The target was the SH3 domain-binding glutamic acid-rich-like protein from Schistosomatidae.

Target sequence: MVVDVYISSTSGNTKVKSRQQYIINILSAAKIPFEVKDISSSETDKQFMFKALEENGKTIIAPQLFLGSEYLGDYDEFIQANENEMLLEFLKVTNSSRVSSLETES

Starting nanobody sequence: QLQLVESGGGLVQAGGSLRLSCTASGFPEVQGWFRQGPGKEREFVASILIKFGITYYADSVKGRFTISRDNAKNTLYLQMNSLKSEDTAVYYCAASTTMRVGPGVPFDYWGKGTRVTVSS

Folding the sequences together gives this model.
């Protein structure tokens, strides 16, 4: 399972466009696998994102990050995690899920 | 069904340049270049997320290689500059119909490859 980046490819908002590209650039530079879900070309993905954001009390705006059905956060939370060197923890990538069993058991 | 045909490989001197082409017979969402050098495993070189024009490069080729597309011709390019002997490999064009990106992410469709030899 990889991180899903929900985006809108047809957004006329330059802020949305630059945020989407920045997230993708950071994930690529960090060598983190991801999948792009374009809500402008998939009604199913659009409805999933909208419902999830409403349930979490979030403004309905791209981009957004998910892991399967789990909401991870928006652009601002992503950037804060990256700046704090906590990106892998924020994204729940394998290193976090493989917390050293040697450390816990010794 | 998506078919990929590479061209442009050949022999070139170190420091030289070469341009690879890959014509697709379908509509991929992601295309990329991979290479396999002598005695090595196949490695990622570059990719492009076509709809967004967003490009990715392996660290070993950053600044020297440029991936691009001509959407009207449905053709992917790899411009290779400042070639080194370690760039000697068979270069493969690859494509996927999903927008999945990252290290180890599989591509579904592959070309037959084109050989690039960089002499010193």
């Amino acid at each position: 399972m990889v991180v899903d980046v929900y985006i809108s490819s047809t957004s006329g908002n330059t802020k949305v466009k630059s945020r989407q590209q920045y997230i993708i650039n950071i994930l690529s530079a960090a060598k983190i696998p991801f999948e792009v879900k374009d809500i402008s070309s998939s009604e199913t993905d659009k409805q999933f994102m909208f419902k999830a954001l409403e349930e979490n009390g979030k403004t309905i705006i791209a981009p957004q990050l998910f892991l399967g059905s789990e909401y991870l956060g928006d652009y601002d939370e992503f950037i804060q995690a990256n700046e704090n060197e906590m990106l892998l923890e924020f994204l729940k990538v394998t290193n976090s899920s493989r917390v050293s069993s040697l450390e816990t058991e010794s | 069904q998506l078919q990929l045909v590479e061209s442009g490989g050949g022999l070139v001197q170190a420091g030289g340049s070469l341009r690879l082409s890959c014509t697709a017979s379908g509509f991929p969402e992601v295309q990329g270049w991979f290479r396999q050098g002598p005695g090595k495993e196949r490695e990622f070189v570059a990719s492009i997320l076509i709809k967004f024009g967003i490009t990715y490069y392996a660290d070993s080729v950053k600044g020297r290689f440029t991936i691009s597309r001509d959407n009207a011709k449905n053709t992917l390019y790899l411009q290779m500059n400042s070639l080194k002997s370690e760039d000697t490999a068979v270069y493969y064009c690859a494509a996927s119909t999903t927008m999945r990106v990252g290290p180890g992410v599989p591509f579904d469709y592959w070309g037959k490859g084109t050989r690039v030899t960089v002499s010193s």

Every structure and outcome here was a computed prediction, and none was measured in a laboratory.

## Variant 1: F52->H

Binder F52 (numbering runs sequentially along each chain), whose ring rested against target I7, was changed to histidine. The predicted effect on binding was strongly unfavorable, and the starting design was kept. The variant could not be placed on the target with confidence. Histidine retains a ring but is smaller and more polar, which probably made it a poor partner for the hydrocarbon side chain of I7.

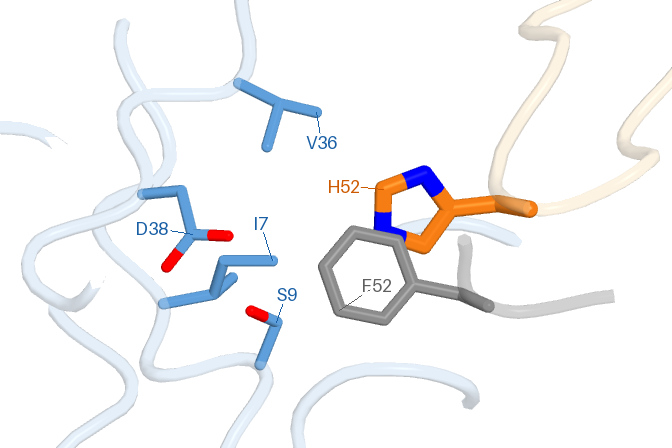
Binder edit F52->H, with the old side chain in gray, the new one in orange, and target I7, S9, V36 and D38 in blue. In every panel, a dashed line is a polar contact in that particular model; the description keeps to bonds found in a majority of the models.

## Variant 2: M99->G

Glycine replaced binder M99, which lay against target V36 and shared a backbone-to-backbone hydrogen bond with it. Applied to the best design so far, M99->G heavily disfavored predicted binding and was dropped. No reliable complex emerged. Glycine can still form the hydrogen bond, so the likely costs were lost side-chain packing and a floppier loop.

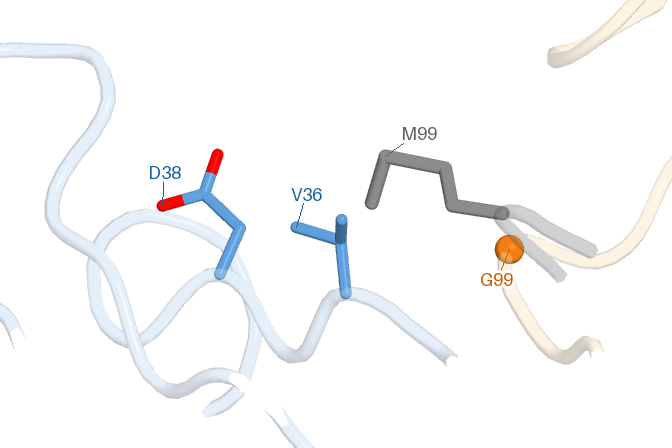
M99->G overlaid on the earlier design's pose, beside target V36 and D38.

## Variant 3: L49->N

Binder L49, which only grazed target V36, became asparagine. In predicted binding, this variant fell far short of the best design so far and was set aside. Its position on the target was uncertain. So faint a contact hardly explains the loss, though leucine may have supported a nonpolar patch of the binder that an amide disturbed.

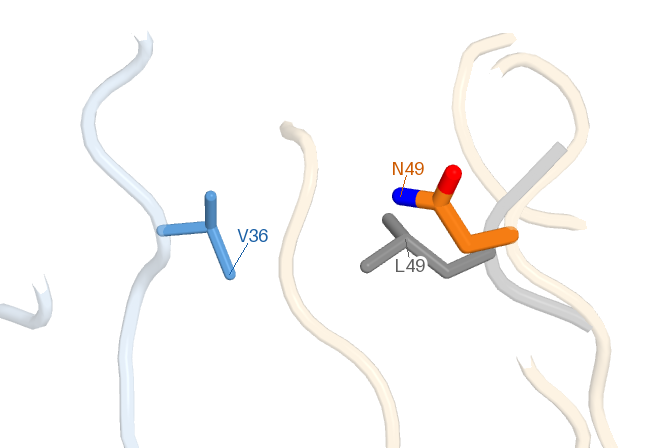
L49->N superposed on the earlier design's pose, with target V36.

## Variant 4: R100->S

Serine replaced binder R100, which lay along target E35 and formed a salt bridge with it. The effect was unfavorable for predicted binding, so arginine stayed. No dependable contacts could be read for the variant. Serine is short and uncharged, and presumably supplied neither the attraction to the glutamate nor the surface that had rested against it.

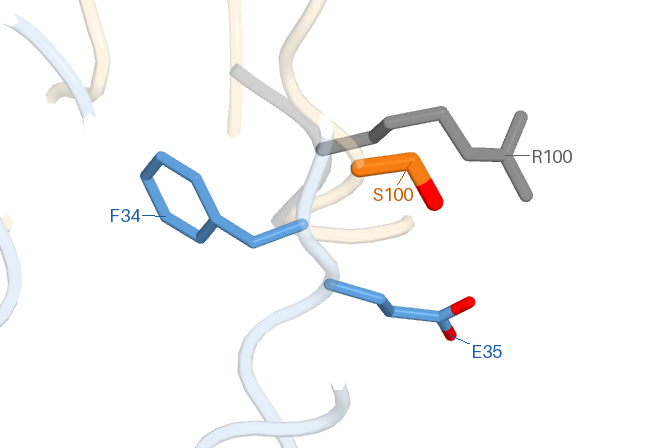
R100->S near target F34 and E35.

## Variant 5: I54->G

Binder I54, which sat against I24 on a target helix, was reduced to glycine. Made in the best design so far, the edit disfavored modelled binding and was not kept. The binding arrangement was left unresolved. Removing the whole side chain probably left too little nonpolar surface facing the helix, and may also have loosened the binder loop.

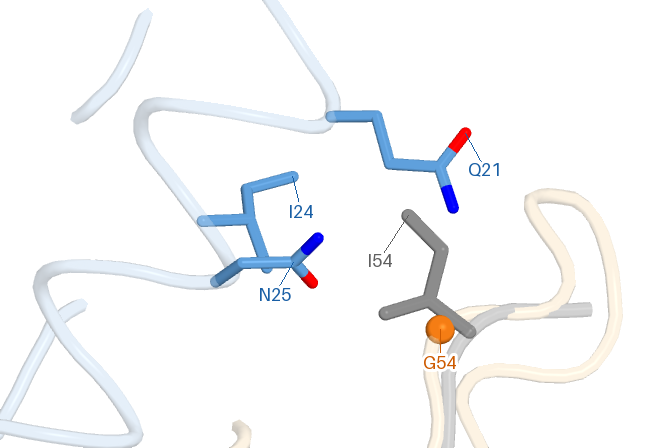
I54->G placed on the earlier design's pose, with target Q21, I24 and N25.

## Variant 6: L49->W

Tryptophan took the place of binder L49, a marginal neighbor of target V36. The variant was predicted to underperform the best design so far by a wide margin and was discarded. It yielded no trustworthy complex. The large indole may have crowded nearby residues. Taken with the asparagine result, this suggested a position suited to a nonpolar side chain of moderate size.

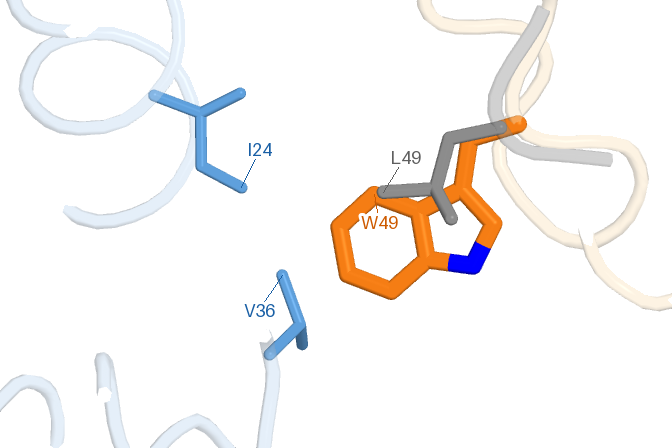
L49->W overlaid on the earlier design's pose, near target I24 and V36.

## Variant 7: K51->N

Binder K51, the salt-bridge partner of target D38, was changed to asparagine. The computed effect on binding was very unfavorable, and the edit was rejected. Where the binder sat became unclear. Asparagine gave up both lysine's charge and its long hydrocarbon stem, so this variant alone could not tell which loss mattered.

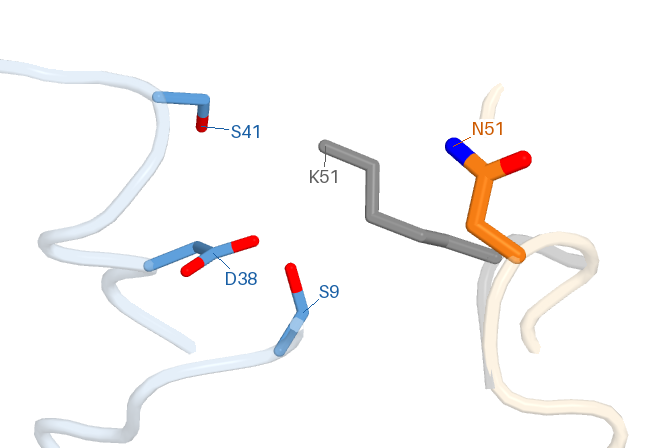
K51->N superposed on the earlier design's pose, with target S9, D38 and S41.

## Variant 8: R100->I

Isoleucine replaced binder R100, which had paired with target E35 through both charge and packing. Applied to the best design so far, R100->I disfavored predicted binding and was left behind. The complex was too uncertain to interpret. Like serine, a nonpolar side chain did not stand in for arginine, suggesting that positive charge or long reach mattered opposite E35.

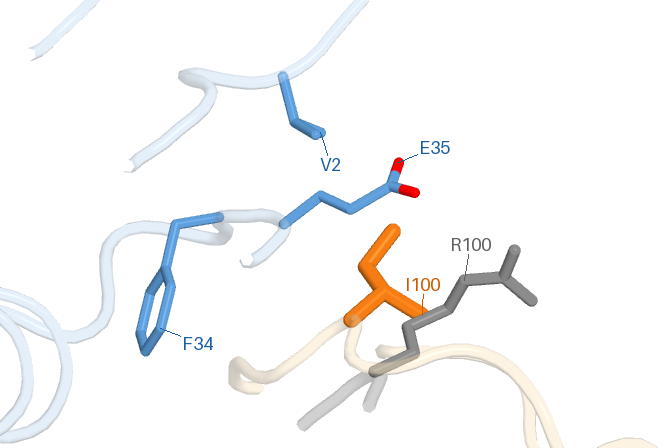
R100->I beside target V2, F34 and E35.

## Variant 9: R100->N

Binder R100, with its salt bridge to target E35, was next changed to asparagine. This variant's predicted binding trailed far behind that of the best design so far, and arginine was retained. No convincing placement was found. A short, neutral amide probably could not reproduce the ion pair, although the contacts did not explain why the penalty was larger than with serine or isoleucine.

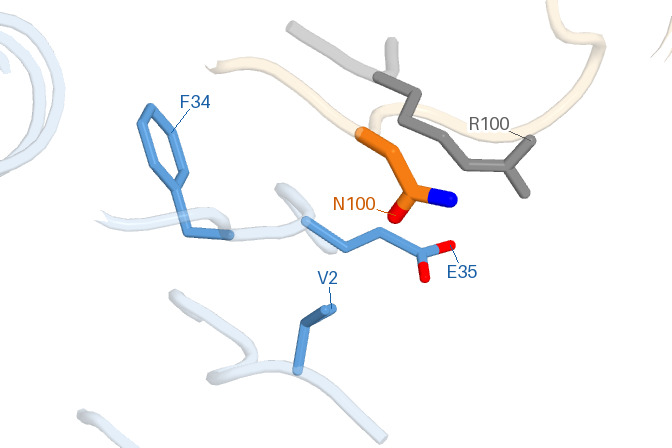
R100->N with target V2, F34 and E35.

## Variant 10: V101->K

Lysine replaced binder V101, which nestled against target F34 while their backbones shared a hydrogen bond. The expected effect on binding was sharply unfavorable, so valine remained. The variant had no well-defined binding mode. Putting a long, charged side chain beside the phenylalanine likely carried a cost in shed water and may have unsettled the backbone pairing.

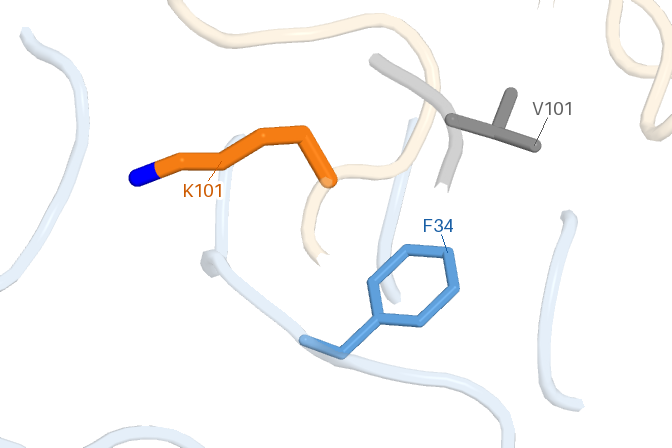
V101->K next to target F34.

## Variant 11: M99->Y

Binder M99, which met target V36 through packing and a backbone hydrogen bond, became tyrosine. Introduced into the best design so far, the edit strongly disfavored computed binding and was dropped. The new contacts could not be assigned reliably. A rigid ring may not have fitted where flexible methionine did. Together with the glycine result, this pointed to a need for a particular shape beside V36.

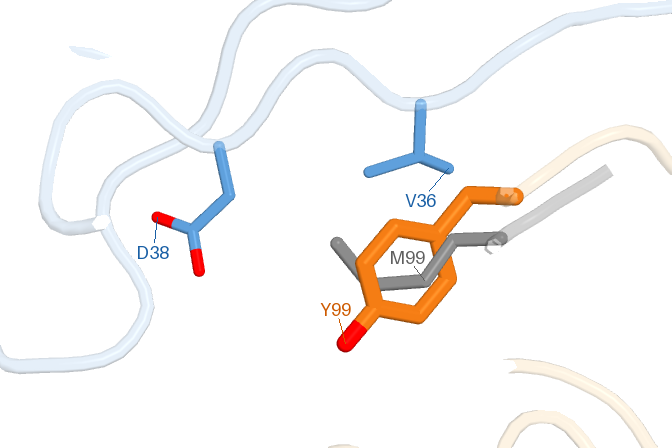
M99->Y near target V36 and D38.

## Variant 12: F52->S

Serine replaced binder F52, the residue in contact with target I7. The variant greatly underperformed the best design so far in predicted binding and was not carried forward. Its orientation on the target was doubtful. A small hydroxyl side chain could cover little of the hydrophobic surface that the phenyl ring had covered, which was the likely source of the loss.

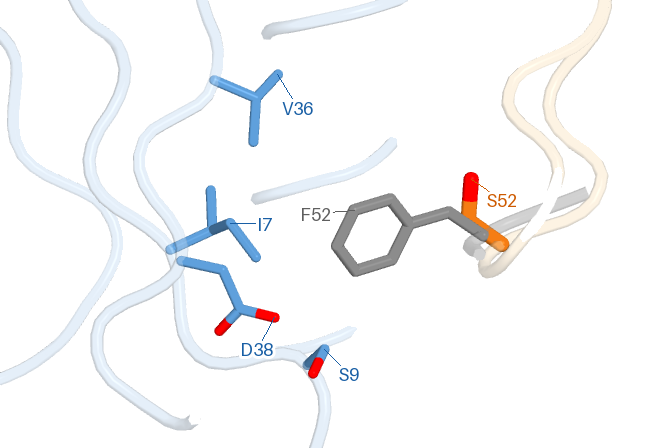
F52->S overlaid on the earlier design's pose, with target I7, S9, V36 and D38.

## Variant 13: K51->D

Binder K51, which formed an ion pair with target D38, was changed to aspartate. The effect on modelled binding was highly unfavorable, and the edit was discarded. No credible complex was obtained. The new carboxylate may have repelled D38. Neutral asparagine had also fared very poorly, however, so a short polar side chain may have been ill suited here regardless of charge.

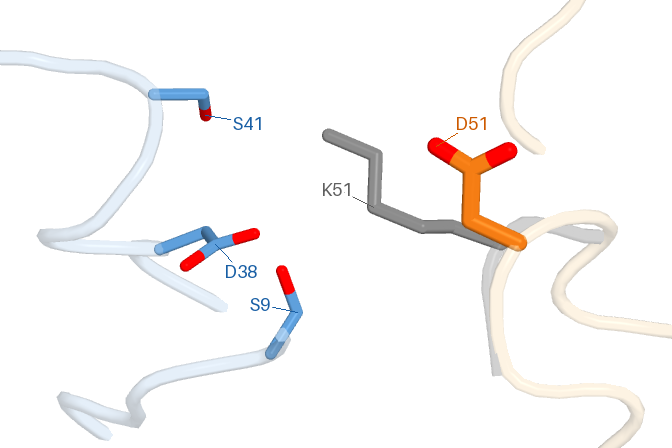
K51->D placed on the earlier design's pose, beside target S9, D38 and S41.

## Variant 14: F52->N

Binder F52, whose ring leaned on target I7, became asparagine. Applied to the best design so far, F52->N markedly disfavored predicted binding, and the starting design stood. The binder's placement was again unreliable. Histidine, serine and asparagine differ in shape, yet each carried a large penalty, implying that this site needed a large nonpolar surface.

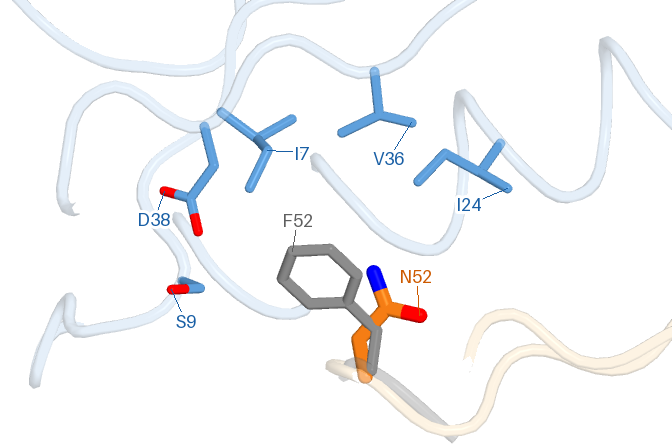
F52->N superposed on the earlier design's pose, with target I7, S9, I24, V36 and D38.

## Variant 15: I54->V

Binder I54, which pressed against target I24, was shortened by one carbon to valine. The variant's predicted binding far outperformed that of the best design so far, and it became the base for further edits.

V54 itself only brushed target I24, N25 and S28, and the added contacts appeared elsewhere. Binder L49 now met target F34, while binder F52 settled against target Q20 and made a backbone hydrogen bond to target Q21. Isoleucine's extra carbon may have held the loop slightly off the helix, with valine letting its neighbors seat more closely. Given the loss with glycine, the position seemed to need a compact side chain that still offered some bulk and backbone restraint.

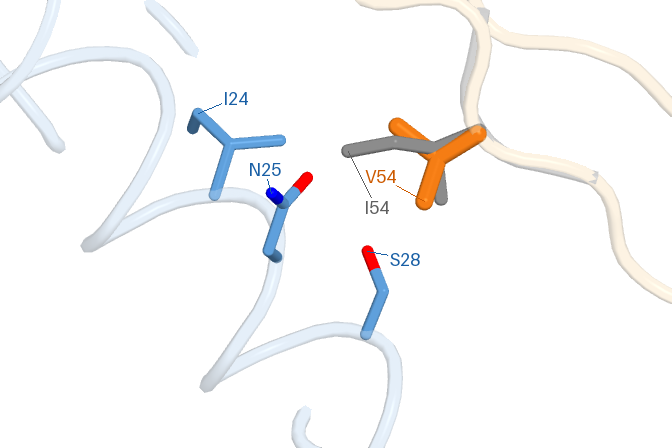
I54->V with the earlier binder overlaid on the variant's pose, beside target I24, N25 and S28.

## Variant 16: K51->L

In the design carrying V54, leucine replaced binder K51, which had a salt bridge to target D38. The predicted effect was favorable for binding, and the variant with both L51 and V54 became the best design so far.

The salt bridge was gone, and L51 rested against S9 in a target loop. Exposed salt bridges often contribute little, because both charges must give up water to pair. Leucine and lysine both offer more hydrocarbon than asparagine or aspartate, so packing may have mattered more than charge here. Those polar edits were made with I54 still present, which makes the comparison imperfect.

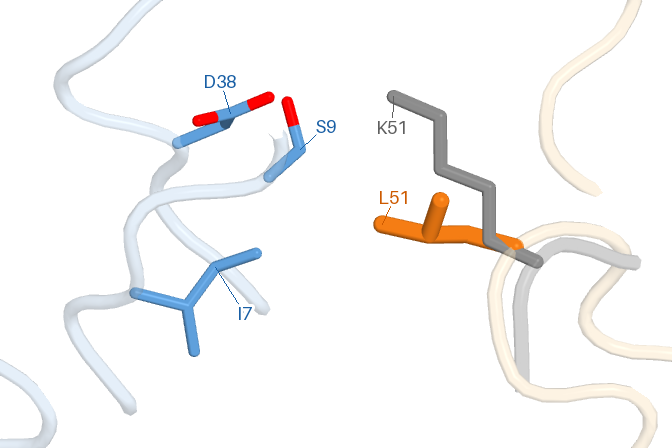
K51->L near target I7, S9 and D38.

## Variant 17: M99->N

With L51 and V54 in place, asparagine replaced binder M99, which still lay against target V36 and hydrogen-bonded to its backbone. In the best design so far, this edit strongly disfavored predicted binding, and methionine was kept.

N99 preserved both the hydrogen bond and the contact with V36, but neighboring binder T98 lost its packing against target E35. That change only partly accounted for so large a drop. A polar amide was probably a poorer match for valine than methionine's nonpolar chain, even when the two residues still touched.

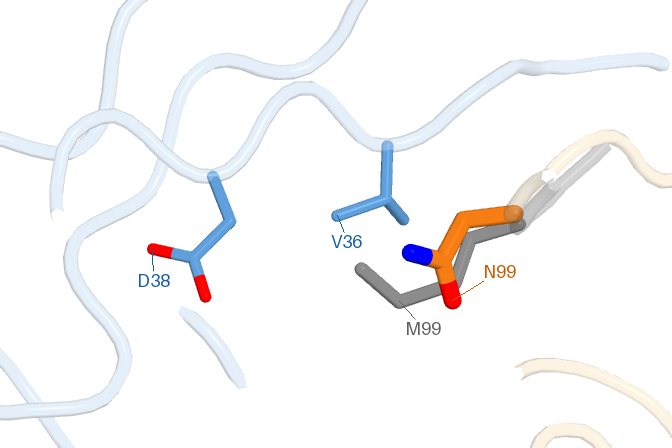
M99->N beside target V36 and D38.

## Variant 18: V101->F

Phenylalanine replaced binder V101, which at this stage contacted target F34 and L102 and shared a backbone hydrogen bond with F34. The variant's modelled binding fell far below that of the best design so far, and the edit was not adopted.

F101 kept both interactions with F34 and reached target S28, but it no longer met L102, and the binder shifted on the target. Binder V54 moved against target I24, while binder Y56 gained contact with target K31 and lost its hydrogen bond to S28. The ring was probably too large for the space valine had filled, and the added contacts apparently did not make up for the displacement.

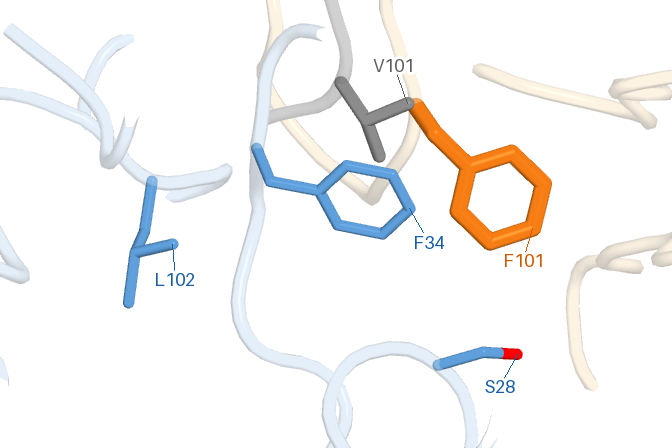
V101->F with target S28, F34 and L102.

## The resulting design

The best design overall carried I54->V and K51->L. It was predicted to bind far better than the start, and its interface was modelled with confidence.

Final nanobody sequence: QLQLVESGGGLVQAGGSLRLSCTASGFPEVQGWFRQGPGKEREFVASILILFGVTYYADSVKGRFTISRDNAKNTLYLQMNSLKSEDTAVYYCAASTTMRVGPGVPFDYWGKGTRVTVSS

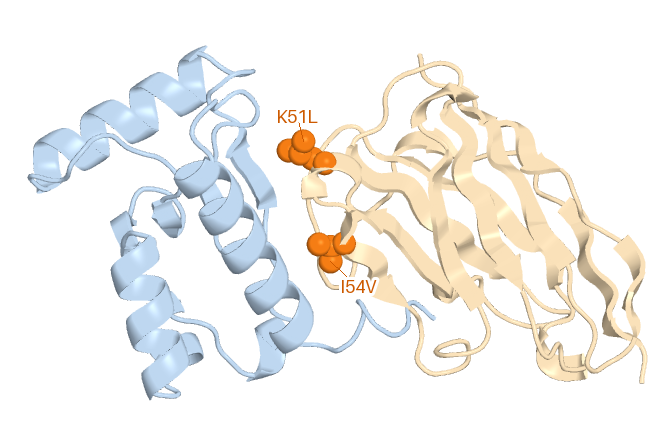
The whole final complex, with the target in pale blue, the binder in pale orange, and the changed binder side chains L51 and V54 as orange spheres.

## What the predictions favored

The predictions favored a binder that paired its backbone with target F34 and V36 and surrounded that pairing with well-fitted nonpolar side chains. Binder M99 and V101 made the hydrogen bonds. Position 99 did best with flexible methionine, and position 101 with compact valine. Between them, binder R100 supplied a long, positive side chain for target E35, which binder T98 also touched.

Binder F52 formed a second center, contacting target I7, Q20, Q21, I24 and V36, and appeared to need its large hydrophobic ring. Around it, the preferred binder residues were aliphatic: leucine at 49 against target F34, leucine at 51 against target S9, and valine at 54 beside the helix.

Binder Y56 hydrogen-bonded to target S28 and lay against S28 and L102, binder F44 met target E103 and T104, and binder P103 met target P33 and V99. Like T98, these positions were never edited, so their preferences remained untested.

The predictions argued against short polar residues at binder positions 49, 51, 52 and 99, histidine at 52, glycine at 54 or 99, the neutral replacements tried at 100, and lysine at 101. They also penalized the aromatic rings tried at 49, 99 and 101, where a nonpolar side chain of moderate size consistently did better than a larger one.